Nanobody design against a DUF2249 domain-containing protein from Actinomycetes

Target sequence: MSTHEQIPLTETKQHACGCGCSDEGVPTLDARVIPHAIRHATVFGAFAAIPAGGSMDLIAPHNPLPLLAQLQDQFGAIDIAYLEEGPEKWTLRLTRSA

Starting nanobody, numbered sequentially along the chain: QVQLQESGGGLVQAGGSLRLSCAASGRTSGLLLMGWFRQAPGKEREFVATINLLAGKTYYTDSVKGRFTISRDNAKNTVYLQMNSLKPDDTAVYYCAASNRLTREYYDPNVYNYWGQGTQVTVSS

Folding the sequences together gives this model.
Amino acid sequence: MSTHEQIPLTETKQHACGCGCSDEGVPTLDARVIPHAIRHATVFGAFAAIPAGGSMDLIAPHNPLPLLAQLQDQFGAIDIAYLEEGPEKWTLRLTRSA
Amino acid sequence: QVQLQESGGGLVQAGGSLRLSCAASGRTSGLLLMGWFRQAPGKEREFVATINLLAGKTYYTDSVKGRFTISRDNAKNTVYLQMNSLKPDDTAVYYCAASNRLTREYYDPNVYNYWGQGTQVTVSS
Repeated sequence: MSTHEQIPLTETKQHACGCGCSDEGVPTLDARVIPHAIRHATVFGAFAAIPAGGSMDLIAPHNPLPLLAQLQDQFGAIDIAYLEEGPEKWTLRLTRSA
Repeated sequence: QVQLQESGGGLVQAGGSLRLSCAASGRTSGLLLMGWFRQAPGKEREFVATINLLAGKTYYTDSVKGRFTISRDNAKNTVYLQMNSLKPDDTAVYYCAASNRLTREYYDPNVYNYWGQGTQVTVSS
């Protein structure tokens, strides 16, 4: 039980095989609430923290094509899948190469 | 929904050239791969070429490298396949395909969500 001094992420017991379950699926970053001035750096930092072969989900207010191109340029081959395709909410699953 | 329309197929003598076009319409804003597969009579559909719509990188099956060039016009959501030095073995129905996924498995037809109806290419000896 250590949900404490840090930002309280739910550390609860969602330990089963986690077949993309919404409770403990891949980490999700909602860029819609990140100020524009730091949005790029925040997304890059989050993606850099994902281990090889791992995934994260990104939620954006627009189709983030320039950001995706920059991620591919810096991290090489990445897998991208659109889970939601706008017009107001774009959800993408990004997977780092193993 | 995305619709794909191929054009440019036909009959050509060996050594000749053709240029195929594929126009995408509908909700194209999420497309990340567009490319070409082909199917000869009695054979399975095989990968020919695809382009990463995000970064512009192109991929080809080995038998067409150096002869075929895939390119795009994002303003029209159109990709092209320039086929040079055609051989009778290139005879097939060519299908345009598109995907809302970007993956290293770009050669796998199951990656592609949308397909055209195909255009016949016949190369006579």

All structures and outcomes here are computed, and none has been confirmed by experiment.

1. What is the verdict on S29E in the binder's CDR1? Result: Predicted to be beneficial. Position 29 keeps its backbone hydrogen bond to target loop residue N63, and the longer glutamate also rests against target W90, which may explain the gain. Binder R104 picks up contact with target S97. This variant becomes the best design so far.

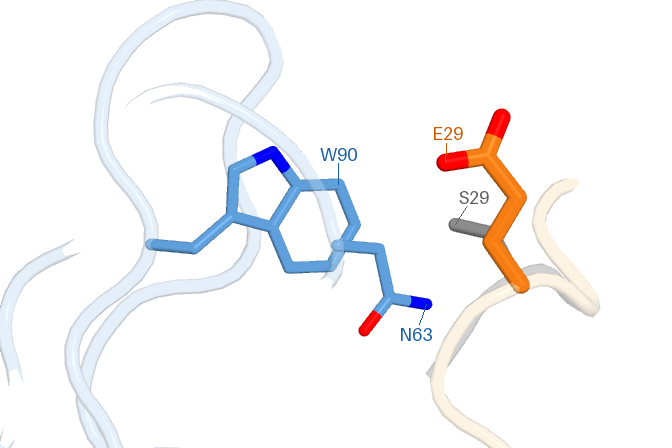
S29E beside target N63 and W90, with the old side chain in gray, the new one in orange and target residues in blue. The close-ups each come from a single predicted structure, whose polar contacts are dashed; the text counts only contacts that most of the models share.

2. Does L32V/N52Y/L54I/N100W, spanning all three CDRs, strengthen binding over the best design so far? Result: No, predicted binding weakens sharply. The variant cannot be placed reliably on the target. Previously, binder L32 lay against target I80 and Y82, L54 against L65 and L68, and N52 and N100 hydrogen-bonded to Q72 and to Y82 and E85, respectively. No single mutation can be blamed, and all are dropped.

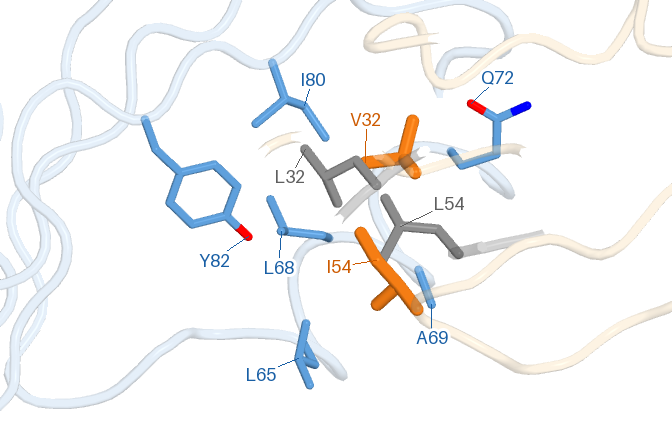
L54I and L32V with target L65, L68, A69, Q72, I80 and Y82.

3. Does N100T in CDR3 gain or lose affinity? Result: It loses predicted affinity. Binder N100 hydrogen-bonds to target E85 and, backbone to backbone, to Y82. Threonine only grazes this strand, perhaps because it is shorter and branched, and binder R104 loses contact with target S97. N100 stays for now.

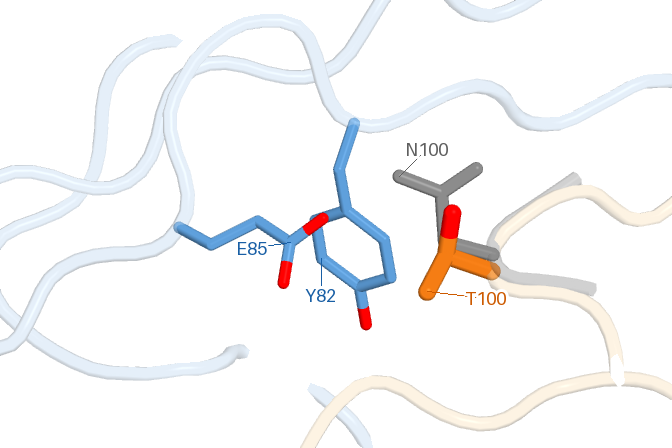
N100T with target Y82 and E85.

4. What is the verdict on G30S in CDR1? Result: Beneficial, by prediction. Glycine hardly reaches target N63, Y82 and E85. Serine settles against Y82 and E85 and hydrogen-bonds to the latter, plausibly because its small hydroxyl group suits the carboxylate. S30 joins E29 in the best design so far.

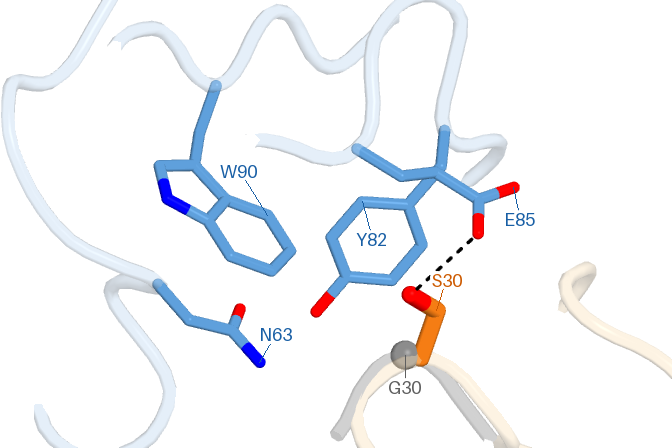
G30S with target N63, Y82, E85 and W90.

5. Does N52D/A55S/N100T/R104Q, in CDR2 and CDR3, bring stronger binding? Result: Yes, stronger binding is predicted. Binder D52 preserves the hydrogen bond to target helix residue Q72, while S55, like alanine, only skims Q72. Binder T100 gives up the bond to target E85, and Q104 trades a backbone bond to target D79 for packing against A77. These contacts do not explain the gain, and no mutation can be credited individually. All four are carried forward, including N100T, which was unfavorable alone.

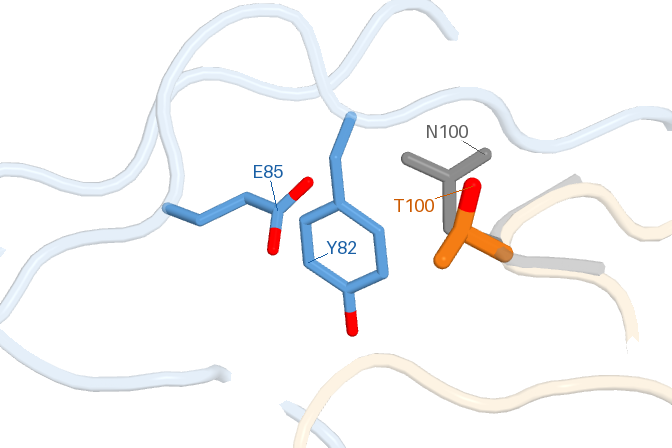
N100T with target Y82 and E85.

6. Does L31F/T100N/R101T/Q104P, in CDR1 and CDR3, gain or lose affinity? Result: It loses a great deal of predicted affinity. Binder N100 recovers its hydrogen bond to target E85, but P104 gives up the packing against A77 and only brushes D79. Binder position 31 still has no lasting contact, and 101 remains marginal beside target I80 and A81. Proline may distort the loop, though its effect is not isolated. The set is discarded.

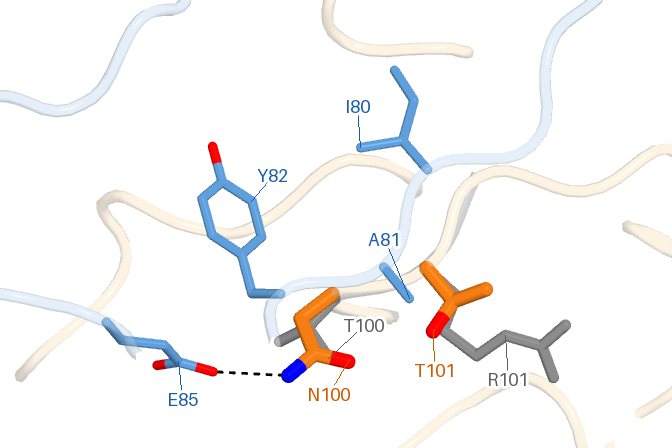
T100N and R101T with target I80, A81, Y82 and E85.

7. What is the verdict on D52L in CDR2? Result: Detrimental in the prediction. Aspartate hydrogen-bonds to target Q72, whereas leucine's hydrocarbon side chain cannot and makes only glancing contact. Losing that polar partner probably accounts for the decline, so D52 is retained.

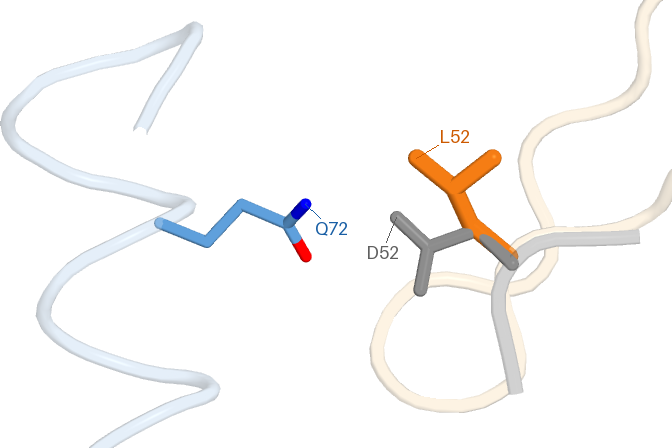
D52L with target Q72.

8. Does D52H bind more strongly than the best design so far? Result: No, modelled binding is much weaker. Histidine can form hydrogen bonds, yet here it loses the one to target Q72 and scarcely meets that residue. Polarity alone seems insufficient, and the ring may be the wrong size or shape. The binder keeps D52.

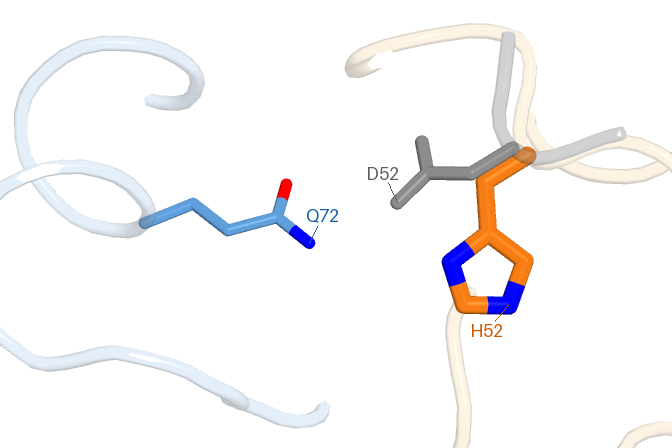
D52H with target Q72.

9. Does L102E in CDR3 gain or lose affinity? Result: Computed affinity falls steeply. Binder L102 lies against target strand residue I80, and their backbones share a hydrogen bond. With glutamate, no dependable binding arrangement emerges. A negative charge is probably costly beside nonpolar I80 and near the target's acidic D79. L102 remains.

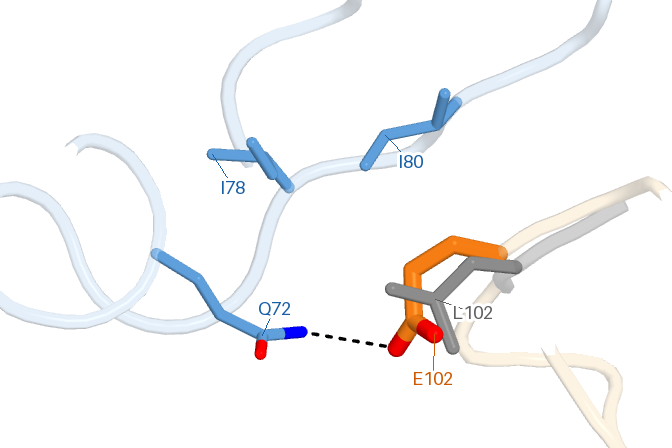
L102E with target Q72, I78 and I80.

10. What is the verdict on L102Y? Result: Predicted to be detrimental. Tyrosine keeps both the backbone bond and the packing with target I80 and extends to I78, while binder L54 gains contact with target Q72. The added contacts leave the decline unexplained, although the bulky ring may fit awkwardly. The mutation is not kept.

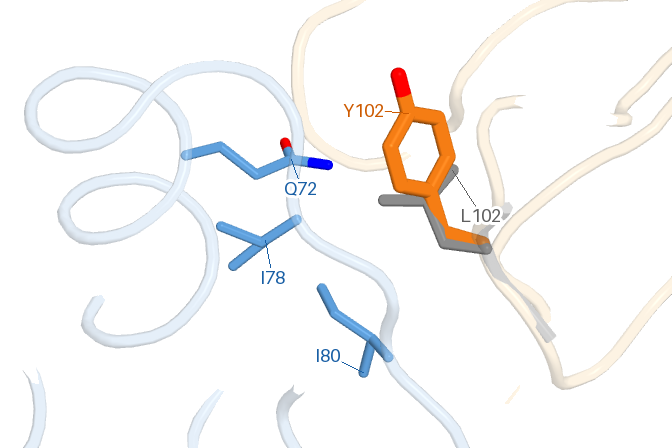
L102Y with target Q72, I78 and I80.

11. Does R27F/S55H/L102V/T103Y, across all three CDRs, bring stronger binding? Result: No, binding is expected to be far weaker. No trustworthy complex is obtained. The mutations replace binder R27, which hydrogen-bonds to the backbone of target E85, T103, which bonds to D79, L102 against I80, and S55 at the fringe of Q72. Their separate effects are unknown, and none is adopted.

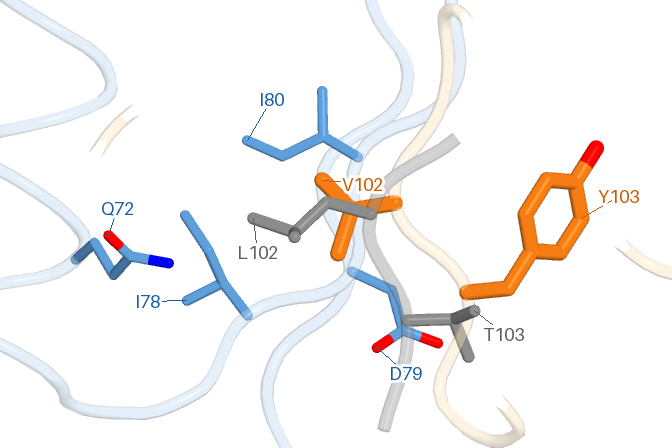
L102V and T103Y, laid onto the earlier design's pose, with target Q72, I78, D79 and I80.

12. Does R27Q/E29I/T100D/L102I, in CDR1 and CDR3, gain or lose affinity? Result: Predicted affinity drops greatly. Binder Q27 loses the bond to target E85's backbone, I29 keeps its backbone bond to N63 but leaves W90, and D100 brings a negative charge close to E85. Binder I102 preserves the interactions with target I80, and L54 gains contact with Q72. Repulsion and lost CDR1 contacts may both contribute. The best design so far stands.

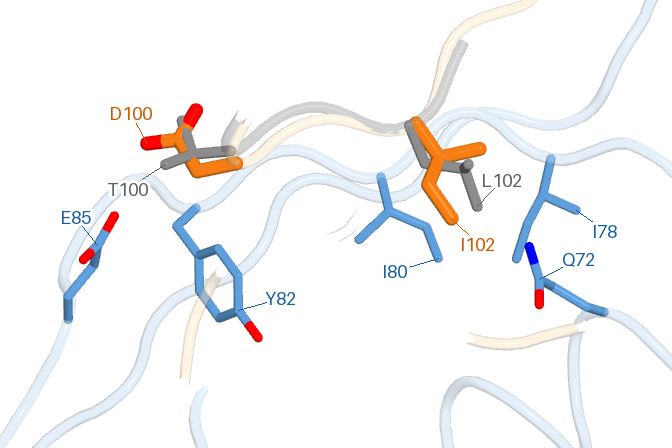
L102I and T100D with target Q72, I78, I80, Y82 and E85.

13. What is the verdict on D52Y in CDR2? Result: Strongly detrimental, as modelled. Tyrosine loses the hydrogen bond to target Q72 and hardly contacts it. New bonds from binder Q104 to target I78 and D79 do not compensate. As with histidine, a ring seems ill suited to this position, and D52 stays.

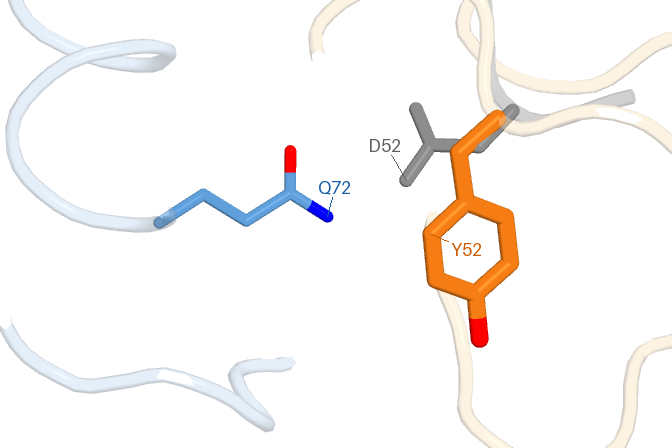
D52Y with target Q72.

14. Does E29L in CDR1 strengthen binding? Result: No, predicted binding weakens. The backbone bond to target N63 survives, but the contact with W90 disappears. Serine and isoleucine also lack it, suggesting that glutamate's reach matters more than a nonpolar surface. The binder retains E29.

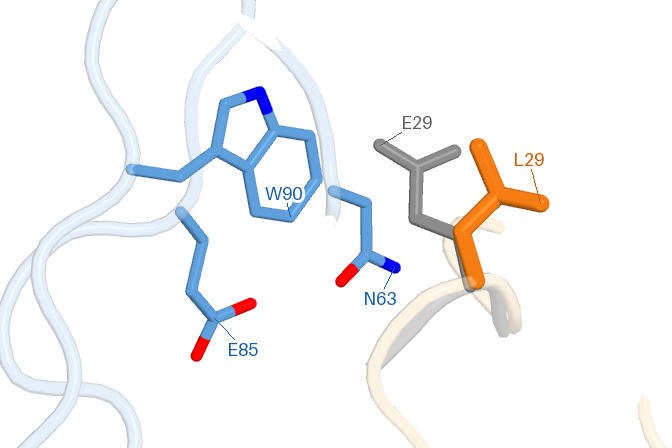
E29L with target N63, E85 and W90.

15. Does L102G in CDR3 gain or lose affinity? Result: Neither; predicted affinity is about the same. Glycine gives up the packing against target I80 but keeps the backbone bond, and binder R101 forms a salt bridge with target D79. That bridge may offset the loss, or leucine's packing may contribute little. With no clear gain, L102 is kept.

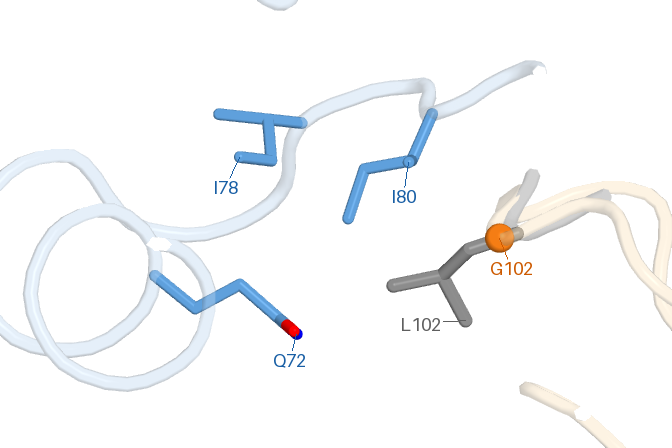
L102G with target Q72, I78 and I80.

16. What is the verdict on R27S/L54I/T100S/L102F, across all three CDRs? Result: Detrimental, by prediction. Binder S27 loses the bond to target E85's backbone, and I54 shifts along the target helix from L65 and L68 to L68, A69 and Q72. Binder S100 remains peripheral, F102 keeps the interactions with target I80, and Q104 gains a backbone bond to D79. The cause cannot be narrowed to one mutation, and the set is dropped.

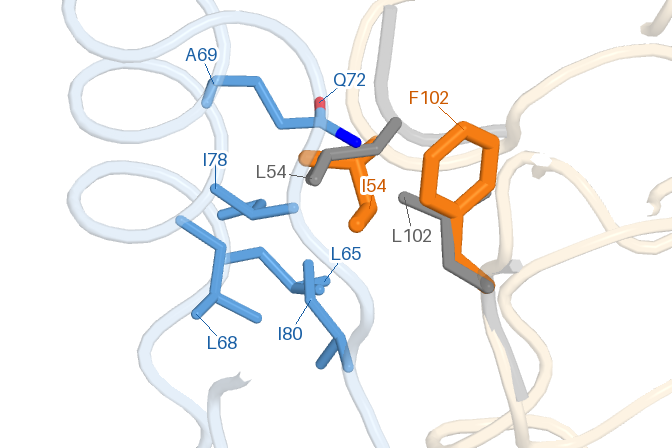
L54I and L102F with target L65, L68, A69, Q72, I78 and I80.

The best design overall is variant 5, which carries S29E/G30S/N52D/A55S/N100T/R104Q. It is predicted to bind far better than the starting nanobody, and its interface is modelled with confidence.

Final sequence: QVQLQESGGGLVQAGGSLRLSCAASGRTESLLLMGWFRQAPGKEREFVATIDLLSGKTYYTDSVKGRFTISRDNAKNTVYLQMNSLKPDDTAVYYCAASTRLTQEYYDPNVYNYWGQGTQVTVSS

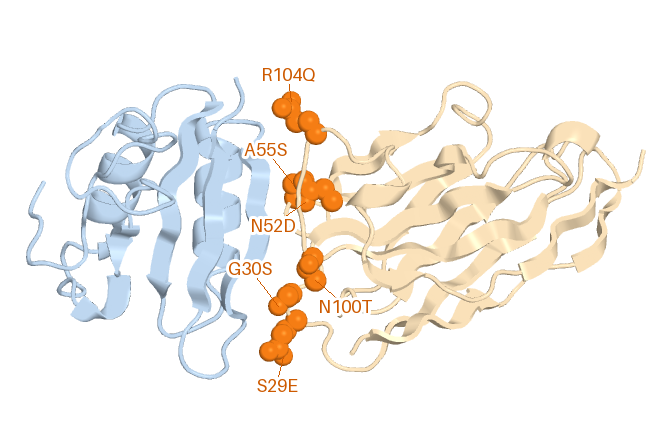
The whole final complex, with the target in pale blue, the binder in pale orange and side chains that differ from the start as orange spheres.

The predictions favor a binder that engages both the target's strands and its neighboring helix. In CDR1, they favor glutamate at 29 to reach target W90 and serine at 30 to bond with E85. Binder R27 bonds to the backbone of target E85, and L32 covers I80 and Y82, though neither was changed alone.

In CDR2, they favor a compact hydrogen-bonding residue at 52, aspartate or asparagine, facing target Q72. Nonpolar L54 rests on target L65 and L68, although it too was only changed in combination.

In CDR3, the favored design pairs the backbone of 102 with target I80, with leucine and glycine faring about equally. Binder T103 bonds to target D79 and Q104 lies against A77, while the preference at 100 appears to depend on the accompanying mutations.

The predictions argue against leucine at binder position 29, leucine or the rings of histidine and tyrosine at 52, and glutamate or tyrosine at 102. More tentatively, they disfavor a negative charge at 100, close to target E85.